# Fitting a helical minibinder to a bacterial DUF433 protein

This site on a bacterial DUF433 domain-containing protein posed a problem of mixed chemistry: a binder had to cover aliphatic and aromatic side chains while accommodating the charged groups among them. All structures and binding changes described here were predicted by computation, not observed in experiments.

Target sequence: MENQLIVRDPEILSGIPVFKETRVLVKNLVDYLEVGDSLEEFLDDFPTVQKEKVVEFLNLSIKCYLSHDYESAAR

Starting binder, 82 residues in three helices and their loops: SNLLLLSSKKRRFQIKIAKAFLNVLMSYVENGGKESFEEVWNDFKKKARKVMEEFGIENSEEALDEMRDMMKDFVEDYKASQ

The two are predicted to dock like this:
């Protein structure tokens, strides 16, 4: 069974990508990270987003680096 | 598993890859979903390869398999809704 983190629904914000089961734009996370805001600040502002789903996505984004560096034990 | 504590360099890499992935999906939707999955995925891989080269990381397709699956499901859901 697939565990989808990011979805679109044509009836939610005209199909703009959102975190699953929320109306929170994936772009909102990108904007927070780009200006140096913490993940904690993002989750405080968007409490319907589950921390575990965001962590899962960010872990995928760093996986090739951690595999190369041989420091990851659990990724 | 918990979020790993990352050095400033690793966090910068993480953000660049995450932004590349998300921007490709947003552009796909903004363009009306006209690209094939293979075209969208190749666009992301090109951007990810440039980030990896910037950081001296050898490109590994296996390390990106889960992101490929995520993008494939997104594109398939989009096309099914058309």
């Amino acid at each position: 069974m697939e565990n989808q983190l990011i979805v679109r629904d044509p009836e939610i914000l005209s199909g703009i990508p959102v975190f699953k089961e929320t109306r929170v734009l994936v772009k909102n996370l990108v904007d927070y990270l780009e200006v140096g805001d913490s993940l904690e600040e993002f989750l405080d502002d968007f409490p319907t987003v589950q921390k575990e789903k965001v962590v899962e996505f960010l872990n995928l984004s760093i996986k090739c680096y951690l595999s190369h560096d041989y420091e990851s034990a659990a990724r | 598993s918990n979020l790993l504590l990352l050095s400033s360099k690793k966090r910068r890499f993480q953000i660049k890859i995450a932004k590349a992935f998300l921007n490709v999906l947003m552009s796909y939707v903004e363009n009306g979903g006209k690209e094939s999955f293979e075209e969208v995925w190749n666009d992301f891989k090109k951007k990810a390869r440039k980030v990896m080269e910037e950081f001296g990381i050898e490109n590994s397709e296996e390390a990106l398999d889960e992101m490929r699956d995520m993008m494939k499901d997104f594109v398939e859901d989009y096309k099914a809704s058309q």

Each variant was made from, and compared with, the current lead, meaning the best design up to that point.

## Helix 1 along the target

The Ile17→Arg variant was predicted to perform far worse than the starting design. Binder Ile17 had rested against target Ser61, and arginine could not be placed reliably. A long, charged side chain probably did not fit there.

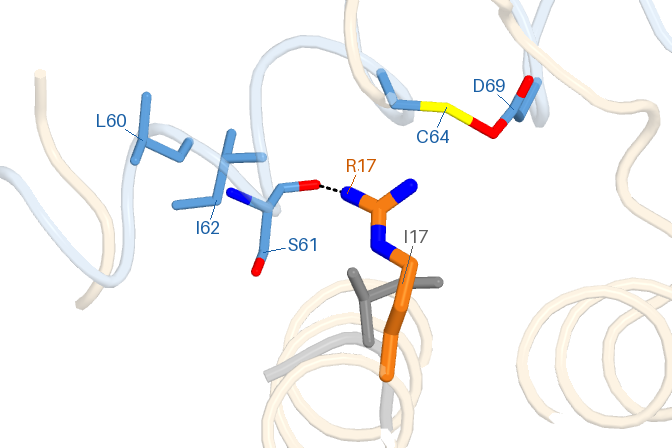
Ile17→Arg, with the old side chain gray, the new one orange, and target residues, including Ser61 and Ile62, blue. In every panel, a dashed line is a polar contact in that particular model; the text counts only contacts that most of the models share.

The Val29→Ala variant engaged the target more strongly in the model and became the current lead. Alanine kept valine's contact with target Pro17. Binder Leu22 gained target Leu29, binder Met26 traded target Pro17 for Val26, and binder Lys19 reached target Leu33 while losing Val30 and its Glu34 salt bridge. The smaller side chain may have let helix 1 settle differently.

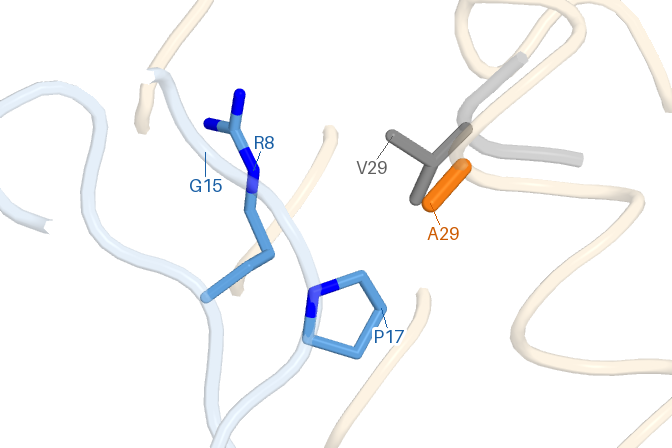
Val29→Ala near target Arg8, Gly15 and Pro17.

## The surface of helix 3

Against the current lead, the Phe74→Tyr variant tied on predicted affinity and was not kept. The binder's ring still met target Ile6, Val7 and Pro17 but no longer Arg8, and the added hydroxyl found no hydrogen bond to the target.

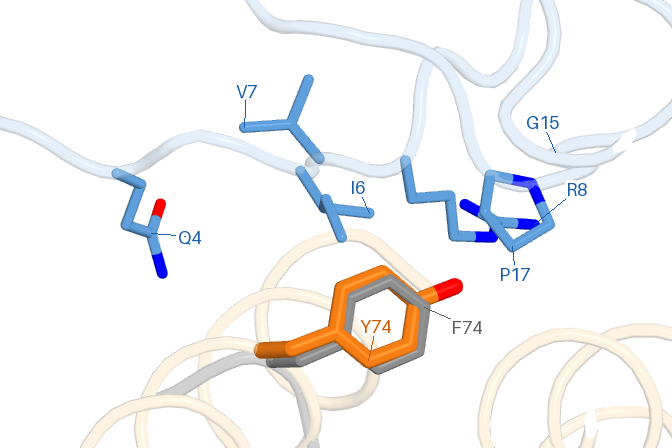
Phe74→Tyr beside target Ile6, Val7, Arg8 and Pro17.

The Asp69→Ser variant was expected to perform on par with the current lead, so aspartate stayed. Neither side chain touched the target consistently, which probably explains why removing the charge mattered little.

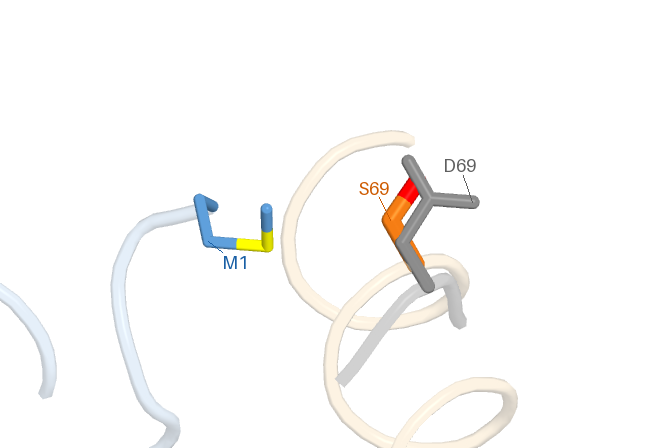
Asp69→Ser on the binder, shown with target Met1.

## The early turns of helix 1

The Lys10→Phe variant was computed to engage the target far less strongly than the current lead did. Binder Lys10 had lain against target Tyr65 and Leu66 and formed a salt bridge with target Asp69. Phenylalanine cannot supply that charge, a plausible cause, although its own placement was too uncertain to interpret.

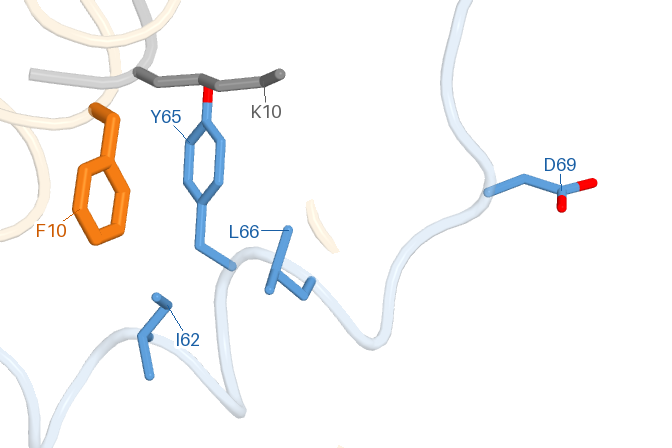
Lys10→Phe near target Tyr65, Leu66 and Asp69.

The Ile15→Arg variant won on predicted affinity, so the current lead now carried both Ala29 and Arg15. Arginine preserved isoleucine's contact with target Leu33 and also reached Gly36, hydrogen bonding to its backbone. The gain likely came from combining a nonpolar stem with a tip that donates hydrogen bonds.

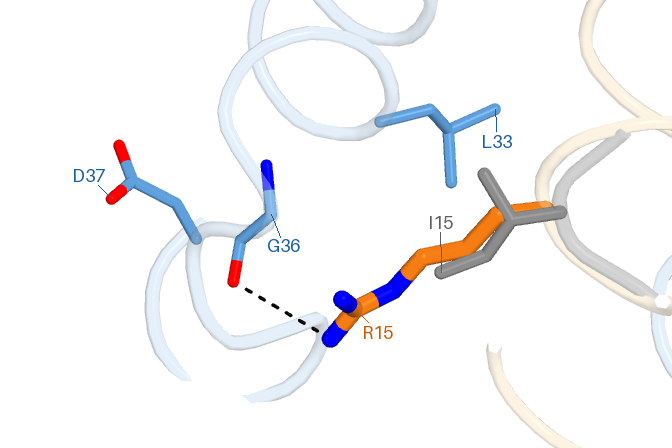
Ile15→Arg beside target Leu33, Gly36 and Asp37.

## Helix 3 at the target's N-terminal loops

Tried on this new background, Phe74→Tyr was predicted to perform worse than the current lead. Again the ring retained target Ile6, Val7 and Pro17 and lost Arg8. This time binder Glu58 also came close to target Glu71, and repulsion between them may have contributed.

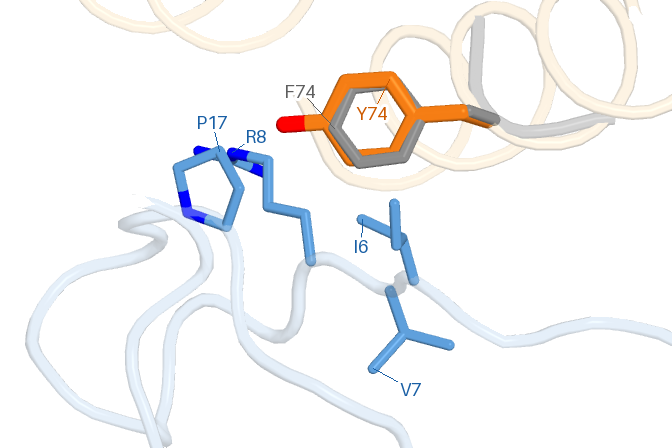
Phe74→Tyr among target Ile6, Val7, Arg8 and Pro17.

## Helix 1 and the loop before it

In the model, the Lys10→Ala variant engaged the target far less strongly than the current lead did. Alanine still touched target Tyr65 but lost Leu66 and the Asp69 salt bridge. Binder Leu25 and Phe55 also parted from target Ile6 and Tyr65, respectively, while binder Asn2 gained a backbone hydrogen bond to target Asn59. With both a large and a small nonpolar replacement faring badly, lysine's charge and reach appeared important.

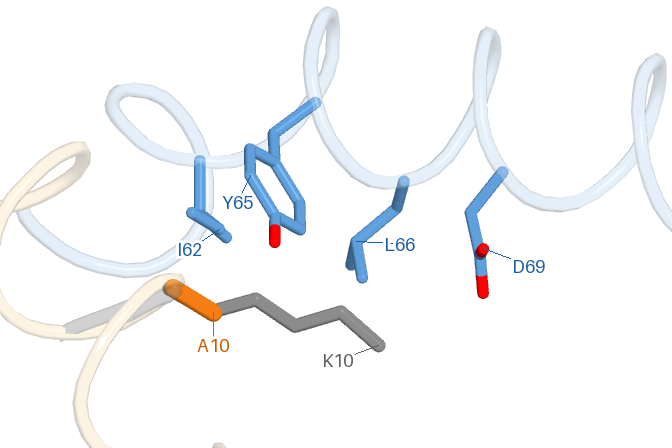
Lys10→Ala near target Tyr65, Leu66 and Asp69.

The Lys19→Arg variant tied on computed affinity and was set aside. In the current lead, binder Lys19 was once more paired with target Glu34. Arginine maintained that salt bridge and added contact with target Leu33, suggesting that either positive side chain could serve.

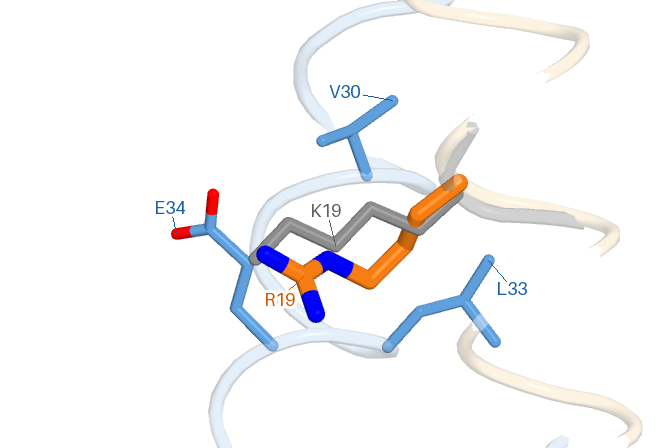
Lys19→Arg facing target Val30, Leu33 and Glu34.

The Leu5→Asn variant performed on par with the current lead in the prediction, and leucine remained. This binder loop position had no lasting target contact either way, consistent with its tolerance of a polar swap.

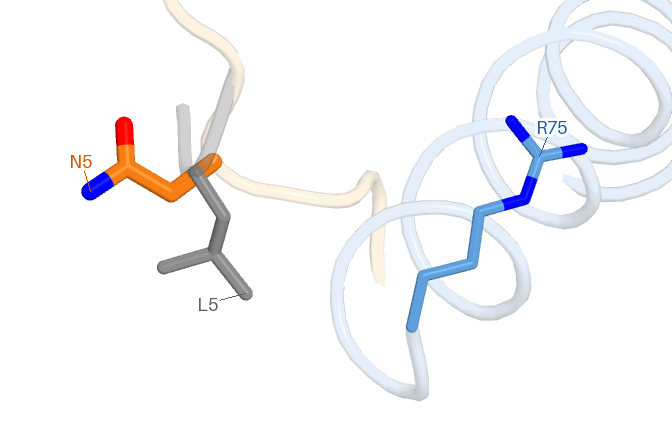
Leu5→Asn, shown with target Arg75.

The Leu22→Val variant was expected to engage the target far less strongly than the current lead did. Binder Leu22 had nestled among target Val26, Leu29, Val30 and Phe57, whereas valine touched Lys27 in place of Leu29. Some contacts formed elsewhere, but binder Leu3, Leu6 and Arg15 lost their packing with target Leu39, Ile62 and Gly36, respectively. Valine is shorter and less suited to helices, so it probably filled this hydrophobic patch poorly.

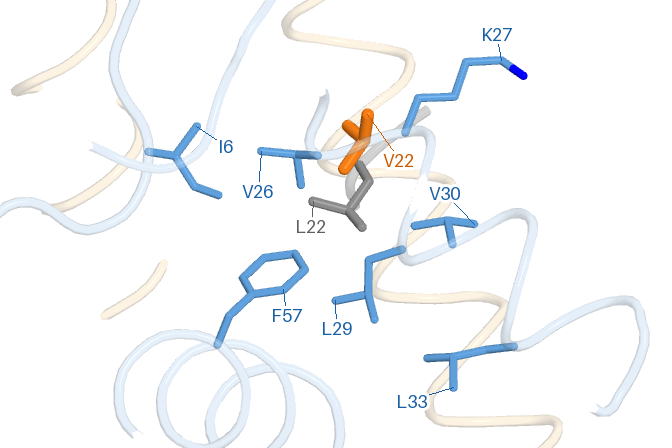
Leu22→Val among target Val26, Leu29, Val30 and Phe57.

## Helix 3 beside target Arg8

Against the current lead, the Tyr78→Phe variant tied on modelled affinity and was not adopted. Both rings leaned on target Arg8, so the hydroxyl seemed dispensable.

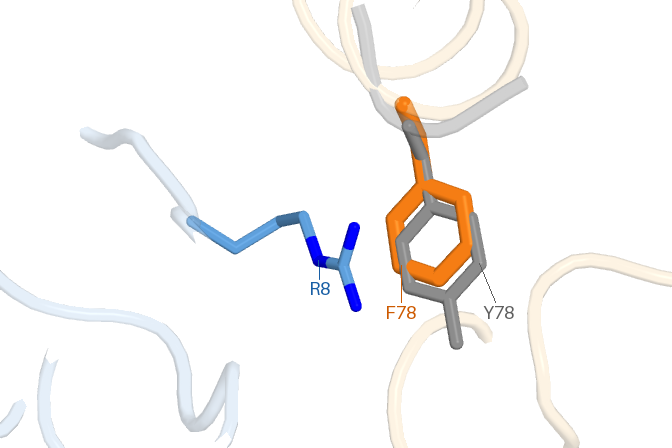
Tyr78→Phe next to target Arg8.

The Tyr78→Leu variant was predicted to perform worse than the current lead. Leucine touched target Ile6 and Val7 as well as Arg8, but among other shifts, binder Phe74 lost target Val7 and Arg8, and binder Leu25 lost target Ile6. A flat ring may suit arginine's planar, charged tip better while leaving neighbouring contacts undisturbed.

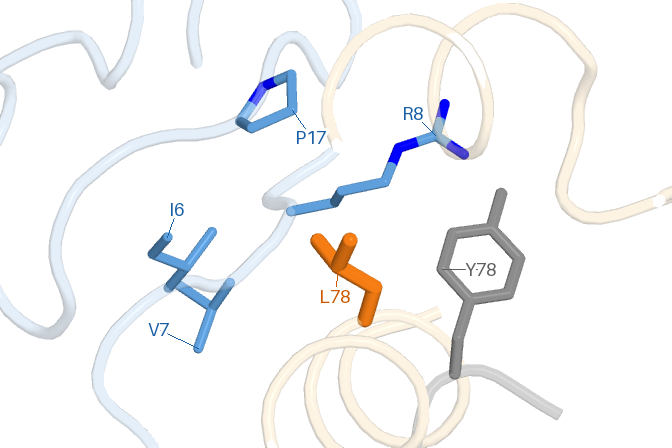
Tyr78→Leu near target Ile6, Val7 and Arg8, with the old binder overlaid on the new pose.

## Helix 1 opposite target Phe57

The Ala18→Leu variant was computed to engage the target far less strongly than the current lead did. The methyl group of binder Ala18 had sat against target Phe57. No dependable arrangement emerged for leucine, so crowding is a reasonable but unconfirmed explanation.

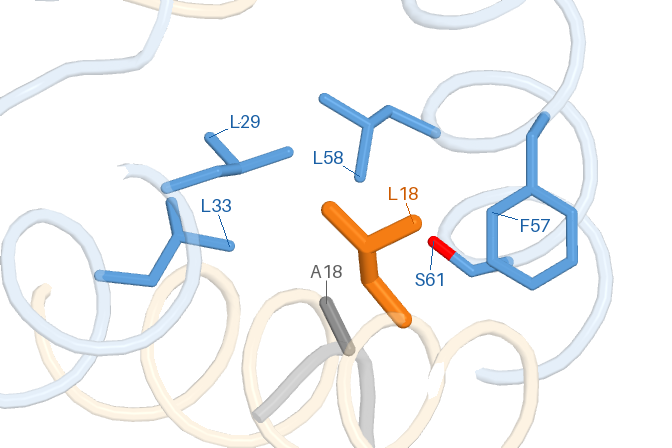
Ala18→Leu near target Leu33, Phe57 and Leu58.

## Along the target's C-terminal helix

The Ile57→Val variant tied on predicted affinity, leaving the current lead unchanged. From this binder loop, valine still reached target Tyr65 and His68, and neighbouring binder Gly56 gained a backbone hydrogen bond to His68. Isoleucine's extra carbon was apparently unnecessary.

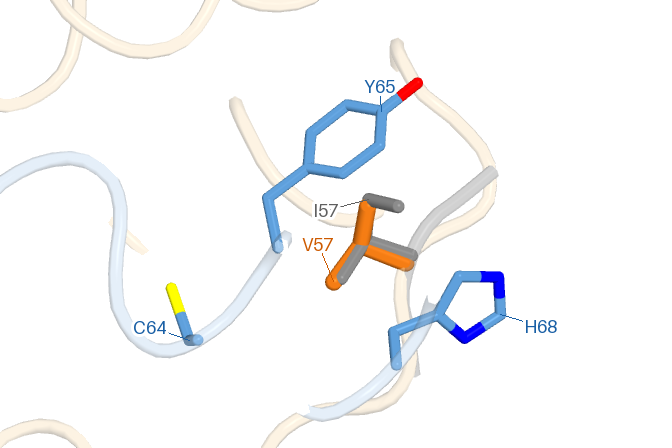
Ile57→Val beside target Cys64, Tyr65 and His68.

The Glu66→Gln variant was expected to perform on par with the current lead and was not carried forward. This helix 3 position stayed against target Leu60, while its salt bridge to target Lys63 became a hydrogen bond. A neutral polar partner seemed sufficient.

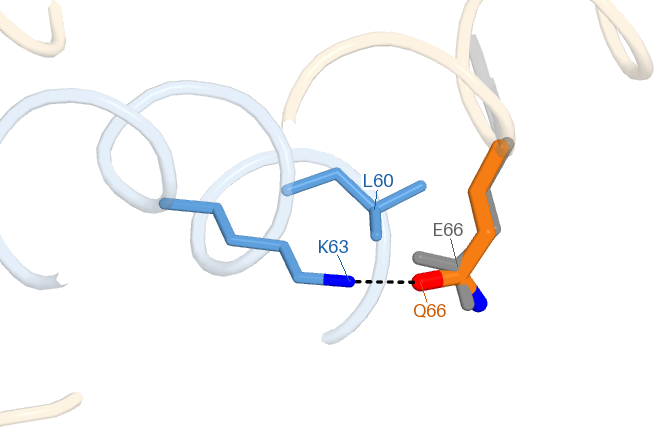
Glu66→Gln beside target Leu60 and Lys63.

## The whole interface

The best design combined Val29→Ala and Ile15→Arg. It was predicted to bind far better than the starting design, with a confidently modelled interface.

Final sequence: SNLLLLSSKKRRFQRKIAKAFLNVLMSYAENGGKESFEEVWNDFKKKARKVMEEFGIENSEEALDEMRDMMKDFVEDYKASQ

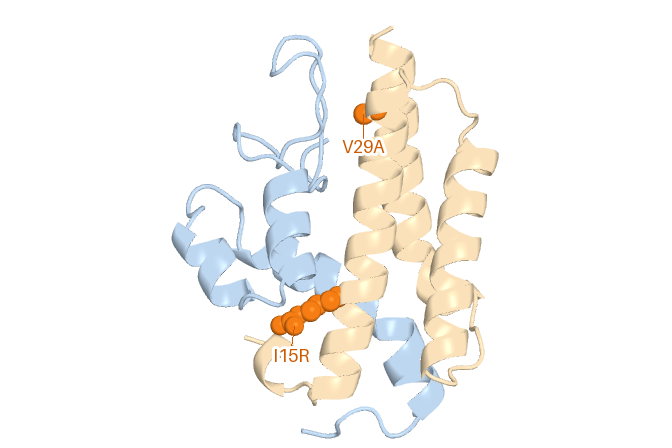
The final complex, with the target pale blue, the binder pale orange, and binder Arg15 and Ala29 as orange spheres.

The predictions favor a close-fitting helix 1, with isoleucine at binder position 17, a small residue at 18, leucine's reach at 22 and alanine over valine at 29. They also favor lysine at 10 to pair with target Asp69 and arginine at 15 to reach the backbone of target Gly36. On helix 3, they favor phenylalanine at 74 and an aromatic ring at 78, against the target's N-terminal loops.

Binder positions 5, 19, 57, 66 and 69 tolerated the swaps tried. The changes to avoid, by these predictions, are a nonpolar residue at 10, a bulky charge at 17, a larger side chain at 18, a shorter one at 22 and loss of the ring at 78.